Researcher: The target is the putative HTH-type transcriptional regulator YbaQ from Acetobacteraceae.

Target sequence: MPRDRHRCPTHPGELLRLDVIPAGFKETSEIAQAPGISCPHLHEILATRKPITPELAERLGQLLGNGPDLWIRMQAAHDDWQAAHPGIP

Starting antibody Fv: VH: QVQLVQSGAEVKKPGSSVKVSCKVSGGSDDYDAINWVRQAPGQGLEWMGRILIDYEYQNYAQKFQGRVTITADESTSTAYMELSSLRSEDTAVYYCARILAFTPEDIWGQGTMVTVSS VL: DIQMTQSPSSLSASVGDRVTITCQASQDRGIPLNWYQHKPGKAPNLLISDGSGLQTGVPSRFSGSGSGTHFTFTISSLQPEDIATYYCQHDGFIFPSTFGQGTKLEIK

Predicted complex (target, then binder):
Amino acid sequence: MPRDRHRCPTHPGELLRLDVIPAGFKETSEIAQAPGISCPHLHEILATRKPITPELAERLGQLLGNGPDLWIRMQAAHDDWQAAHPGIP
Amino acid sequence: QVQLVQSGAEVKKPGSSVKVSCKVSGGSDDYDAINWVRQAPGQGLEWMGRILIDYEYQNYAQKFQGRVTITADESTSTAYMELSSLRSEDTAVYYCARILAFTPEDIWGQGTMVTVSS
Amino acid sequence: DIQMTQSPSSLSASVGDRVTITCQASQDRGIPLNWYQHKPGKAPNLLISDGSGLQTGVPSRFSGSGSGTHFTFTISSLQPEDIATYYCQHDGFIFPSTFGQGTKLEIK
């Protein structure tokens, strides 16, 4: 049986905030140096208000050595749940 | 009320493999990950690896890289840990533990004794 | 993988004593450090999450503090039921986790 989720999957920005940034980045500006992302934009991602884009997923995967797929899949799972549950934050 | 129920004790010969199961029951299917931890007799806890259930993503302690494979079957809410090329020092109790919403969780399986002997 | 070094490896103390266990990480990862209690025949039990977060149902005599690479776990007044082995754990989701080697606590 496929998993029967009734809780919104964790946004990948939350994983970035909780796991990645503490692990080696003292300032959010270090991640924001990726092409095309400002510090305010990064803060919106960490606050789960904006998605991790495929470009950022690629940069994070390269930086951390785990590839882009986790970031892309987490964002997709979050977005798919939101689309299936309109009106639930 | 959530419980993690592990498969029974196993006795294995050196060089073989063991696959331990961990079924999540009695609760919602909202967990994010399963950790695997072992303890050999007289030794400390040793983290082996984890699987992030929905994302085809595993990571492993360097010591076990290449010998451990962690998988999950979502249809049965069961995670598996397979350890290959067994040695006597792999004799241990193996535990699974669930992670909910990417927070530490104090819900563990009962442990599975694996004995590796000639 | 981060190495976690606990001190001491074993400890004998009397009921009522203040007990202190330290944990040192090989690098500053800035991510949560947890403290576990492990009694023979039982699964490990999470006491302290994220350096100082006392888990529900855990007596207030247990506490944790520290940051960076140096962390401290304290039992303010040792009780007989606190006989166990205590572990620090460097926690993570995309990075491997690591337990310290443990501190075996005995009553004199």

Modeller: All structures and binding outcomes here come from a prediction model, not from measurement.

Researcher: Numbering each chain sequentially, with H: for heavy, L: for light and no prefix for the target, what does H:Y31E/H:E56A/L:G92A do?

Modeller: Predicted affinity is higher, making this candidate the current lead. H:Tyr31 offers only a backbone hydrogen bond to Arg3, whereas H:Glu31 rests against Pro9 and Thr10 and hydrogen-bonds to Thr10's side chain and backbone. H:Ala56 trades a salt bridge to Arg73 for a backbone hydrogen bond, and L:Ala92 stays peripheral. The Thr10 bonds may drive the gain, but the pose also shifts, costing contacts with Arg3, Arg5 and His6.

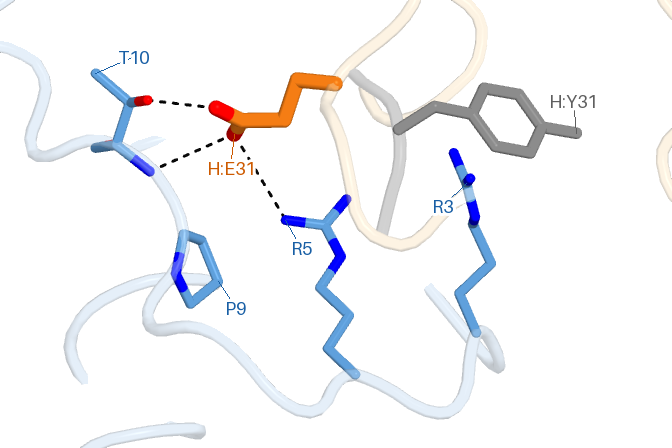
H:Y31E, with the old side chain gray, the new one orange and target Arg3, Arg5, Pro9 and Thr10 blue. Here and below, any dashes link polar atoms that lie close in one sampled model; only those that persist from model to model count as bonds in the text.

Researcher: Building on that, what about H:D29N/H:Y55F/L:G30S?

Modeller: Predicted affinity is lower, so these edits are dropped. H:Phe55 keeps the tyrosine's contacts with Leu70, Arg73 and Met74, and L:Ser30 only grazes the target. The clearest difference, and a possible cause, is that H:Asn29 gives up packing and hydrogen bonding with His6 for a backbone bond to Arg3.

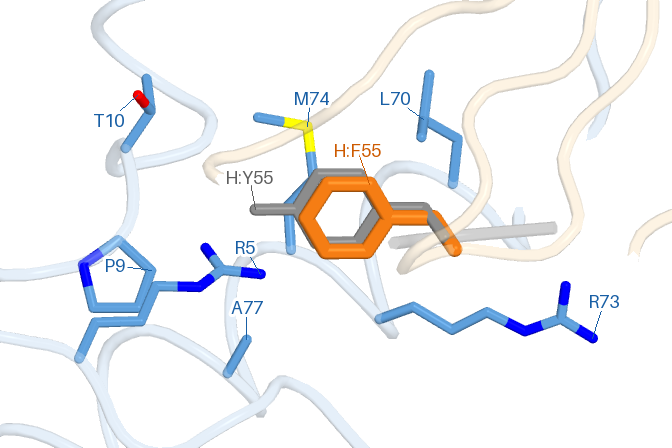
H:Y55F beside target Leu70, Arg73 and Met74.

Researcher: How does H:L52G/H:Y57T/L:I94L fare?

Modeller: Its predicted affinity is much lower. Glycine removes H:Leu52's contact with Leu70, and H:Thr57 still reaches Leu70 but not Asn66. L:Leu94 leaves Val20 for Leu70. Shrinking two side chains probably leaves this hydrophobic patch poorly covered.

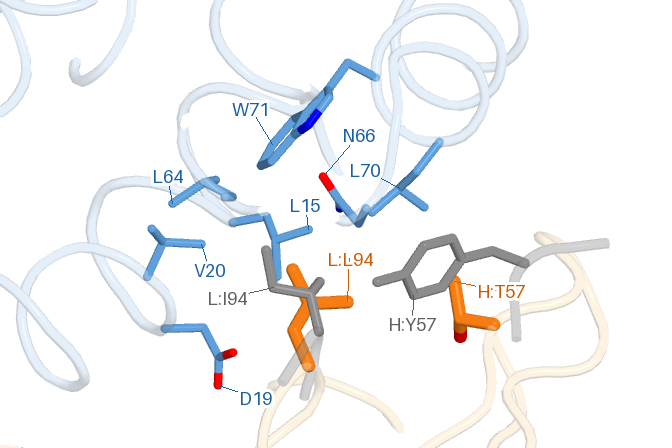
L:I94L/H:Y57T among target Leu15, Val20, Asn66 and Leu70.

Researcher: And H:D29E/H:Y55N/L:P32G?

Modeller: This gives far lower predicted affinity. Small, polar H:Asn55 retains Arg73 but loses the hydrophobic Leu70 and Met74. H:Glu29 lets go of His6, L:Gly32 of Ala23, and the unedited H:Glu31 of Thr10. With losses so widespread, no single edit can be blamed.

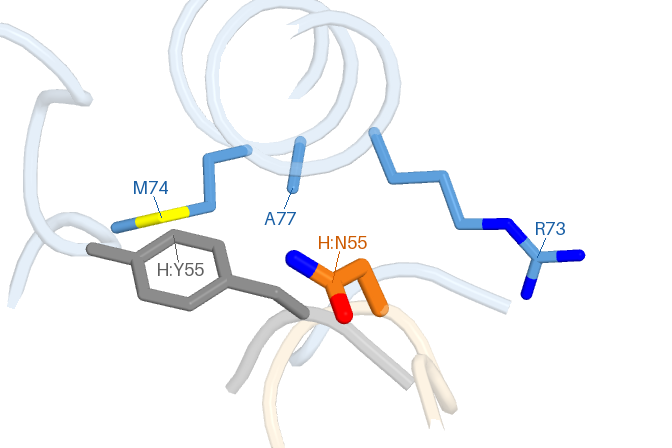
H:Y55N near target Arg73 and Met74, with the old binder laid onto the new pose.

Researcher: What happens with H:E31W/H:Y55M?

Modeller: Predicted affinity is sharply lower. H:Trp31 reaches Met74 and still bonds to Thr10's side chain, but loses Pro9 and the bond to Thr10's backbone. H:Met55 touches the same residues as tyrosine, while H:Leu52 slips off Leu70. A flexible chain may fill this site less well than a ring.

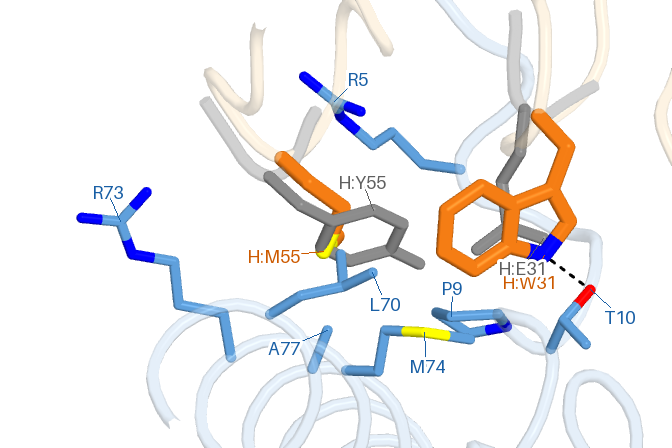
H:Y55M/H:E31W with target Pro9, Thr10, Leu70 and Met74.

Researcher: What does H:S28N/H:D54L do?

Modeller: Predicted affinity is about the same, and the current lead stays. H:Leu54 replaces salt bridges to Arg3 and Arg5 with packing against Arg5. Backbone hydrogen bonds from H:Ser28 to Arg3 and from L:Ile94 to Asp19 also go. The salt bridges may be worth little, as is common on exposed loops.

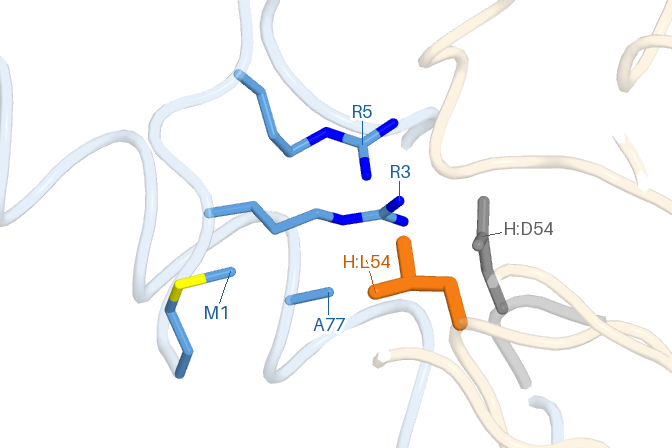
H:D54L beside target Arg3 and Arg5.

Researcher: How about H:D29N/H:Y55N/H:Y57E?

Modeller: Modelled affinity is far lower. The candidate has no reliable placement on the target, so its contacts cannot be read. Both tyrosines cover Leu70 in the current lead, and polar replacements plausibly remove that anchor.

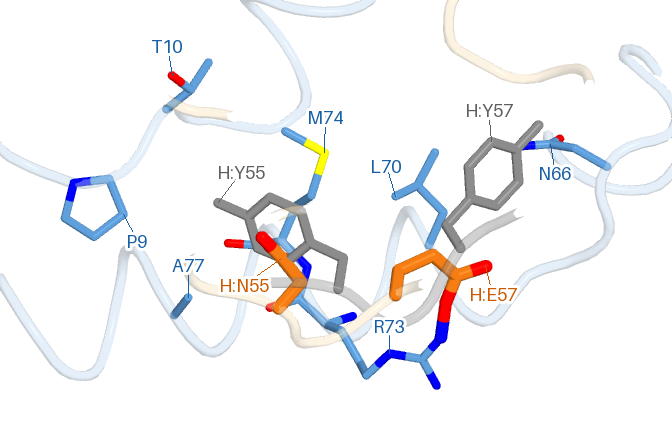
H:Y55N/H:Y57E with target Asn66, Leu70, Arg73 and Met74.

Researcher: In the light chain, what comes of L:P32Y/L:F95V?

Modeller: Lower predicted affinity. L:Tyr32 keeps proline's contact with Ala23 and adds Asp19, but L:Val95 makes no lasting contact where phenylalanine lies against Val20 and Phe25. Valine seems too short to reach them.

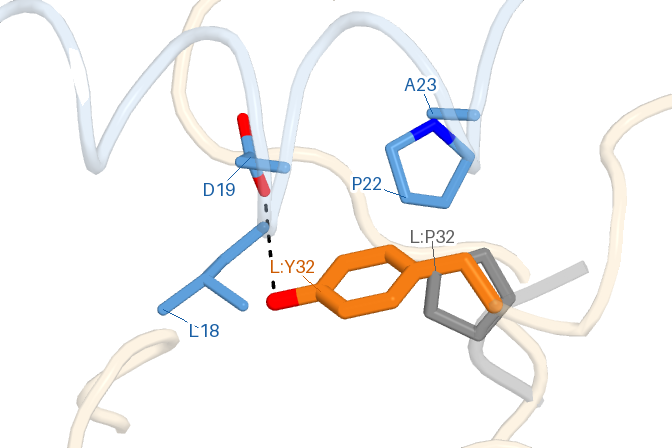
L:P32Y beside target Asp19, Pro22 and Ala23.

Researcher: And H:L52R/H:D54E?

Modeller: This candidate is lower in predicted affinity. H:Arg52 loses Leu70, an unlikely partner for a charged side chain, and H:Glu54 keeps the salt bridge to Arg5 but not Arg3. L:Ile94 also loses Leu15 and its bond to Asp19. New contacts from H:Asp30 to Arg5 and L:Phe93 to Leu70 apparently do not compensate.

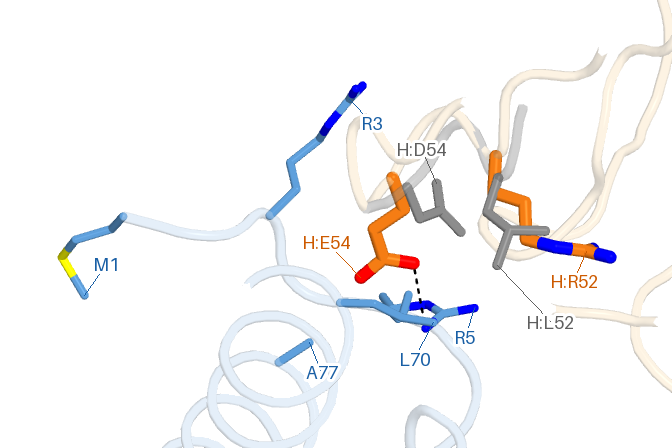
H:D54E/H:L52R with target Arg3, Arg5 and Leu70.

Researcher: Where does H:D29R/H:D54V/L:R29Q land?

Modeller: Predicted affinity is lower than the current lead's. H:Arg29 leaves His6 and sits against Arg7, where like charges probably repel. H:Val54 touches Arg3 but cannot form salt bridges, and H:Glu31 loses part of its hold on Thr10. L:Gln29, like the arginine, only skims the surface.

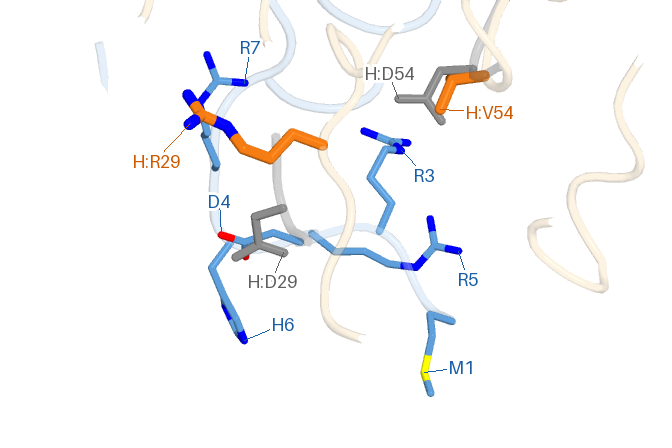
H:D29R/H:D54V along target Arg3, Arg5, His6 and Arg7.

Researcher: What about L:F93I/L:F95Y?

Modeller: Predicted affinity is higher, and this becomes the current lead. L:Ile93 keeps its packing and backbone hydrogen bond with Asp19 and adds Leu15. L:Tyr95 exchanges packing against Val20 and Phe25 for a hydrogen bond to Leu64's backbone, presumably through its new hydroxyl. Either edit could outweigh the loss of L:Ile94's bond to Asp19.

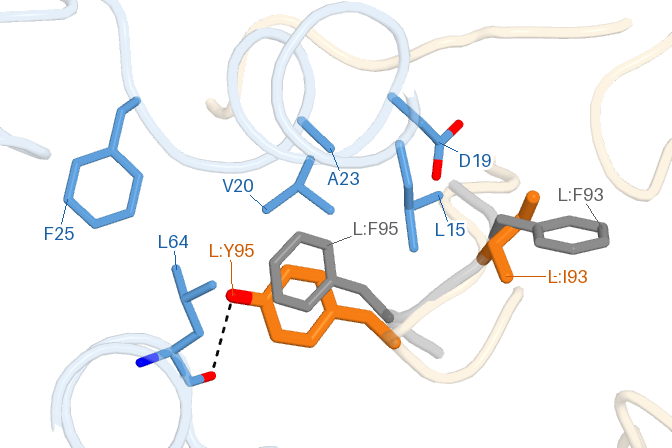
L:F95Y/L:F93I among target Leu15, Asp19, Phe25 and Leu64.

Researcher: From there, how does H:S28G/H:Y57L do?

Modeller: It comes out lower in predicted affinity. H:Gly28 is as marginal as the serine. H:Leu57 keeps Leu70 but swaps Asn66 for Asp69 and Arg73. Those charged neighbours may suit leucine poorly, though the glycine could also loosen its loop.

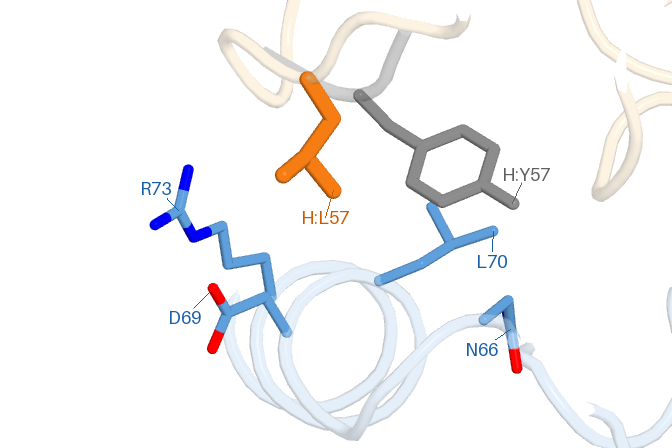
H:Y57L beside target Asn66, Asp69, Leu70 and Arg73.

Researcher: And L:I31D/L:I93L?

Modeller: Predicted affinity is essentially unchanged, so neither edit is kept. L:Leu93 reproduces isoleucine's contacts with Leu15 and Asp19, suggesting that either aliphatic shape fits. L:Asp31 turns a glancing contact with Pro22 into a hydrogen bond between backbones, without evident benefit.

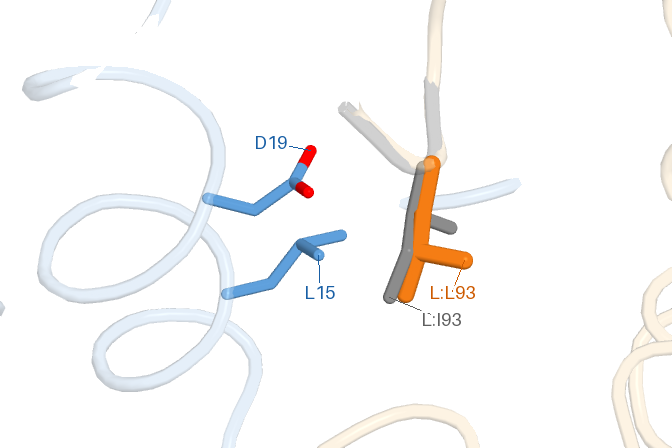
L:I93L against target Leu15 and Asp19.

Researcher: What follows from L:R29M/L:I94W?

Modeller: Much lower predicted affinity. L:Met29 loses the arginine's backbone bond to Gly24. L:Trp94 keeps Val20 and gains Leu15 and a backbone bond to Asn66, but no longer nestles against Leu64 and Asn66. Its bulk may displace the heavy chain, since H:Tyr55 loses Leu70, H:Tyr57 loses Asn66 and H:Glu31 stops packing against Thr10.

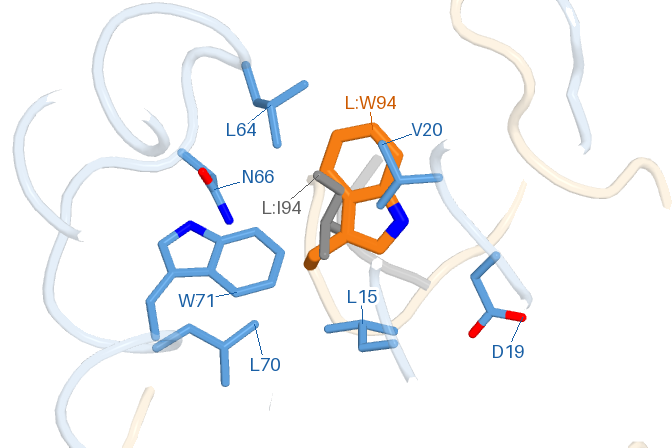
L:I94W among target Leu15, Val20, Leu64 and Asn66.

Researcher: How does H:E31I/H:F102W compare?

Modeller: Predicted affinity holds about level, and the current lead stands. H:Ile31 touches Thr10 without glutamate's hydrogen bonds, but H:Asp30 takes them over, while H:Asp29 loses His6. H:Trp102 leaves Thr10, keeps Leu15 and spreads onto Glu14, Leu18 and Asp19. Gains and losses seem to cancel.

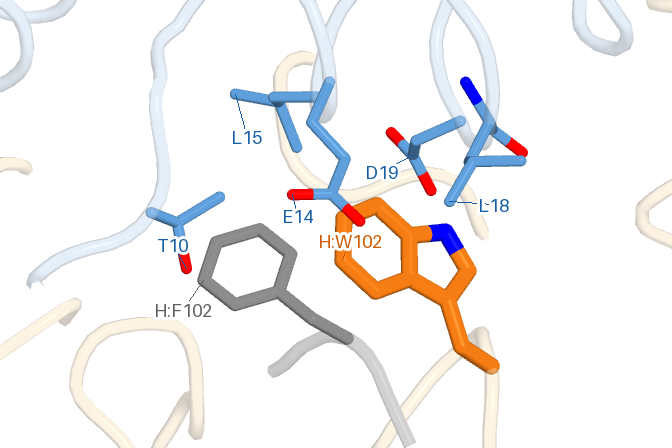
H:F102W near target Glu14, Leu15, Leu18 and Asp19, with the old binder laid onto the new pose.

Researcher: What about H:F102L/L:P32K?

Modeller: There is little change in predicted affinity, so the pair is set aside. L:Lys32 exchanges proline's Ala23 contact for Pro22 and a salt bridge to Asp19. H:Leu102 keeps Leu15 but loses Thr10, and H:Asp29 loses its hydrogen bond to His6, perhaps offsetting the new charge pair.

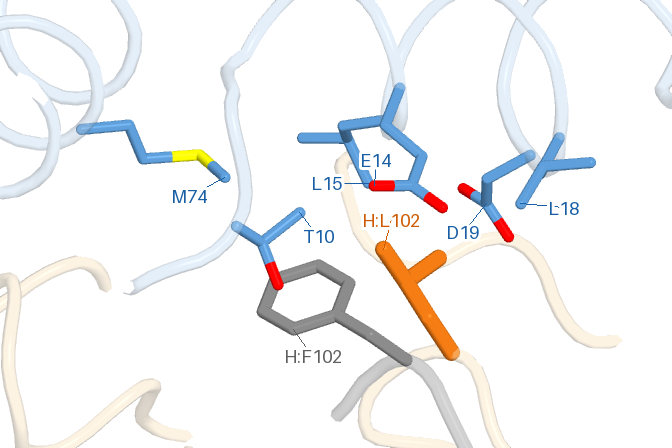
H:F102L with target Thr10, Leu15 and Met74.

Researcher: And H:D30M/H:Y57G/L:Y95M?

Modeller: Affinity is predicted to be far lower. H:Gly57 loses Asn66 and scarcely reaches Leu70. H:Met30 trades backbone bonds to Arg3 and Arg5 for packing against Arg5 and Pro9, while L:Met95 trades the Leu64 hydrogen bond for contact with Val20, Ala23 and Leu64. H:Asp29 also leaves His6. The added packing apparently cannot replace the lost rings and bonds.

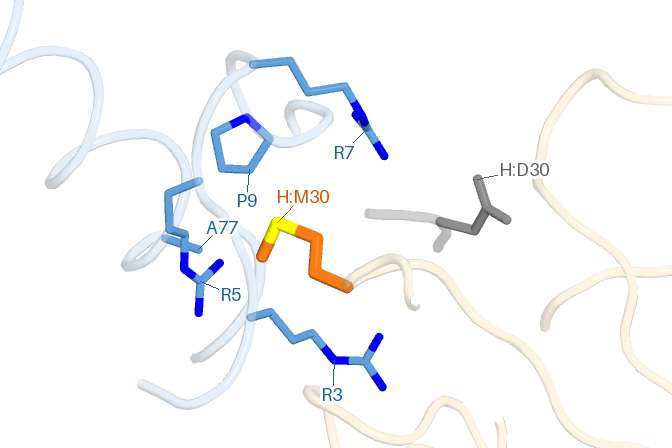
H:D30M near target Arg3, Arg5 and Pro9, with the old binder laid onto the new pose.

Researcher: How does L:R29I/L:P32K fare?

Modeller: Its predicted affinity is higher, so it becomes the current lead. L:Lys32 again pairs with Asp19 and lies against Pro22, this time keeping Ala23. L:Ile29 loses the backbone bond to Gly24, but nearby L:Ile31 gains packing and a backbone bond with Pro22. The lysine plausibly helps when H:Phe102 is intact, although no candidate tests it alone.

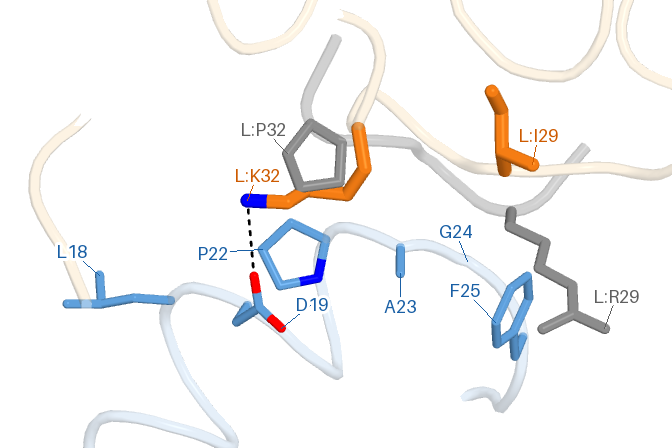
L:P32K/L:R29I beside target Asp19, Pro22, Ala23 and Gly24.

Researcher: Which design is best overall?

Modeller: That one, with far higher predicted affinity than the start. It carries H:Y31E/H:E56A/L:G92A, L:F93I/L:F95Y and L:R29I/L:P32K.

Final sequence: VH: QVQLVQSGAEVKKPGSSVKVSCKVSGGSDDEDAINWVRQAPGQGLEWMGRILIDYAYQNYAQKFQGRVTITADESTSTAYMELSSLRSEDTAVYYCARILAFTPEDIWGQGTMVTVSS VL: DIQMTQSPSSLSASVGDRVTITCQASQDIGIKLNWYQHKPGKAPNLLISDGSGLQTGVPSRFSGSGSGTHFTFTISSLQPEDIATYYCQHDAIIYPSTFGQGTKLEIK

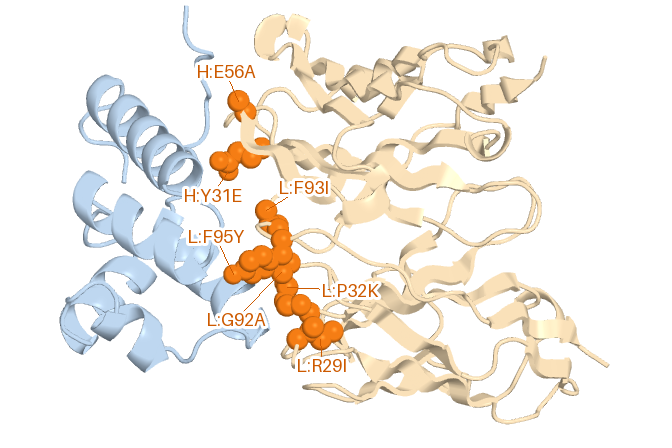
The final complex, with the target pale blue, the binder pale orange and side chains that differ from the start as orange spheres.

Researcher: What does this target want from a binder?

Modeller: The predictions favor hydrophobic cover over Leu70 from H:Leu52, H:Tyr55 and H:Tyr57, with the rings extending to Met74, Arg73 and Asn66. Every candidate replacing one of these has lower predicted affinity, though always with other edits present. Along the target's basic N-terminal loop, they favor acidic hydrogen-bond partners: H:Asp29 at His6 and H:Glu31 at Thr10, for which H:Asp30 can stand in. H:Asp54's salt bridges appear more dispensable.

Around Leu15, Val20 and Leu64, they favor hydrophobic H:Phe102, L:Ile93 and L:Ile94, with some latitude at the first two. Beside these, L:Tyr95 supplies a hydrogen bond to Leu64's backbone, and L:Lys32 a positive charge for Asp19.

They argue against small or polar replacements around Leu70, positive charge beside Arg7, reshaping or enlarging L:Ile94, and replacing L:Tyr95 with a side chain too short to reach the target.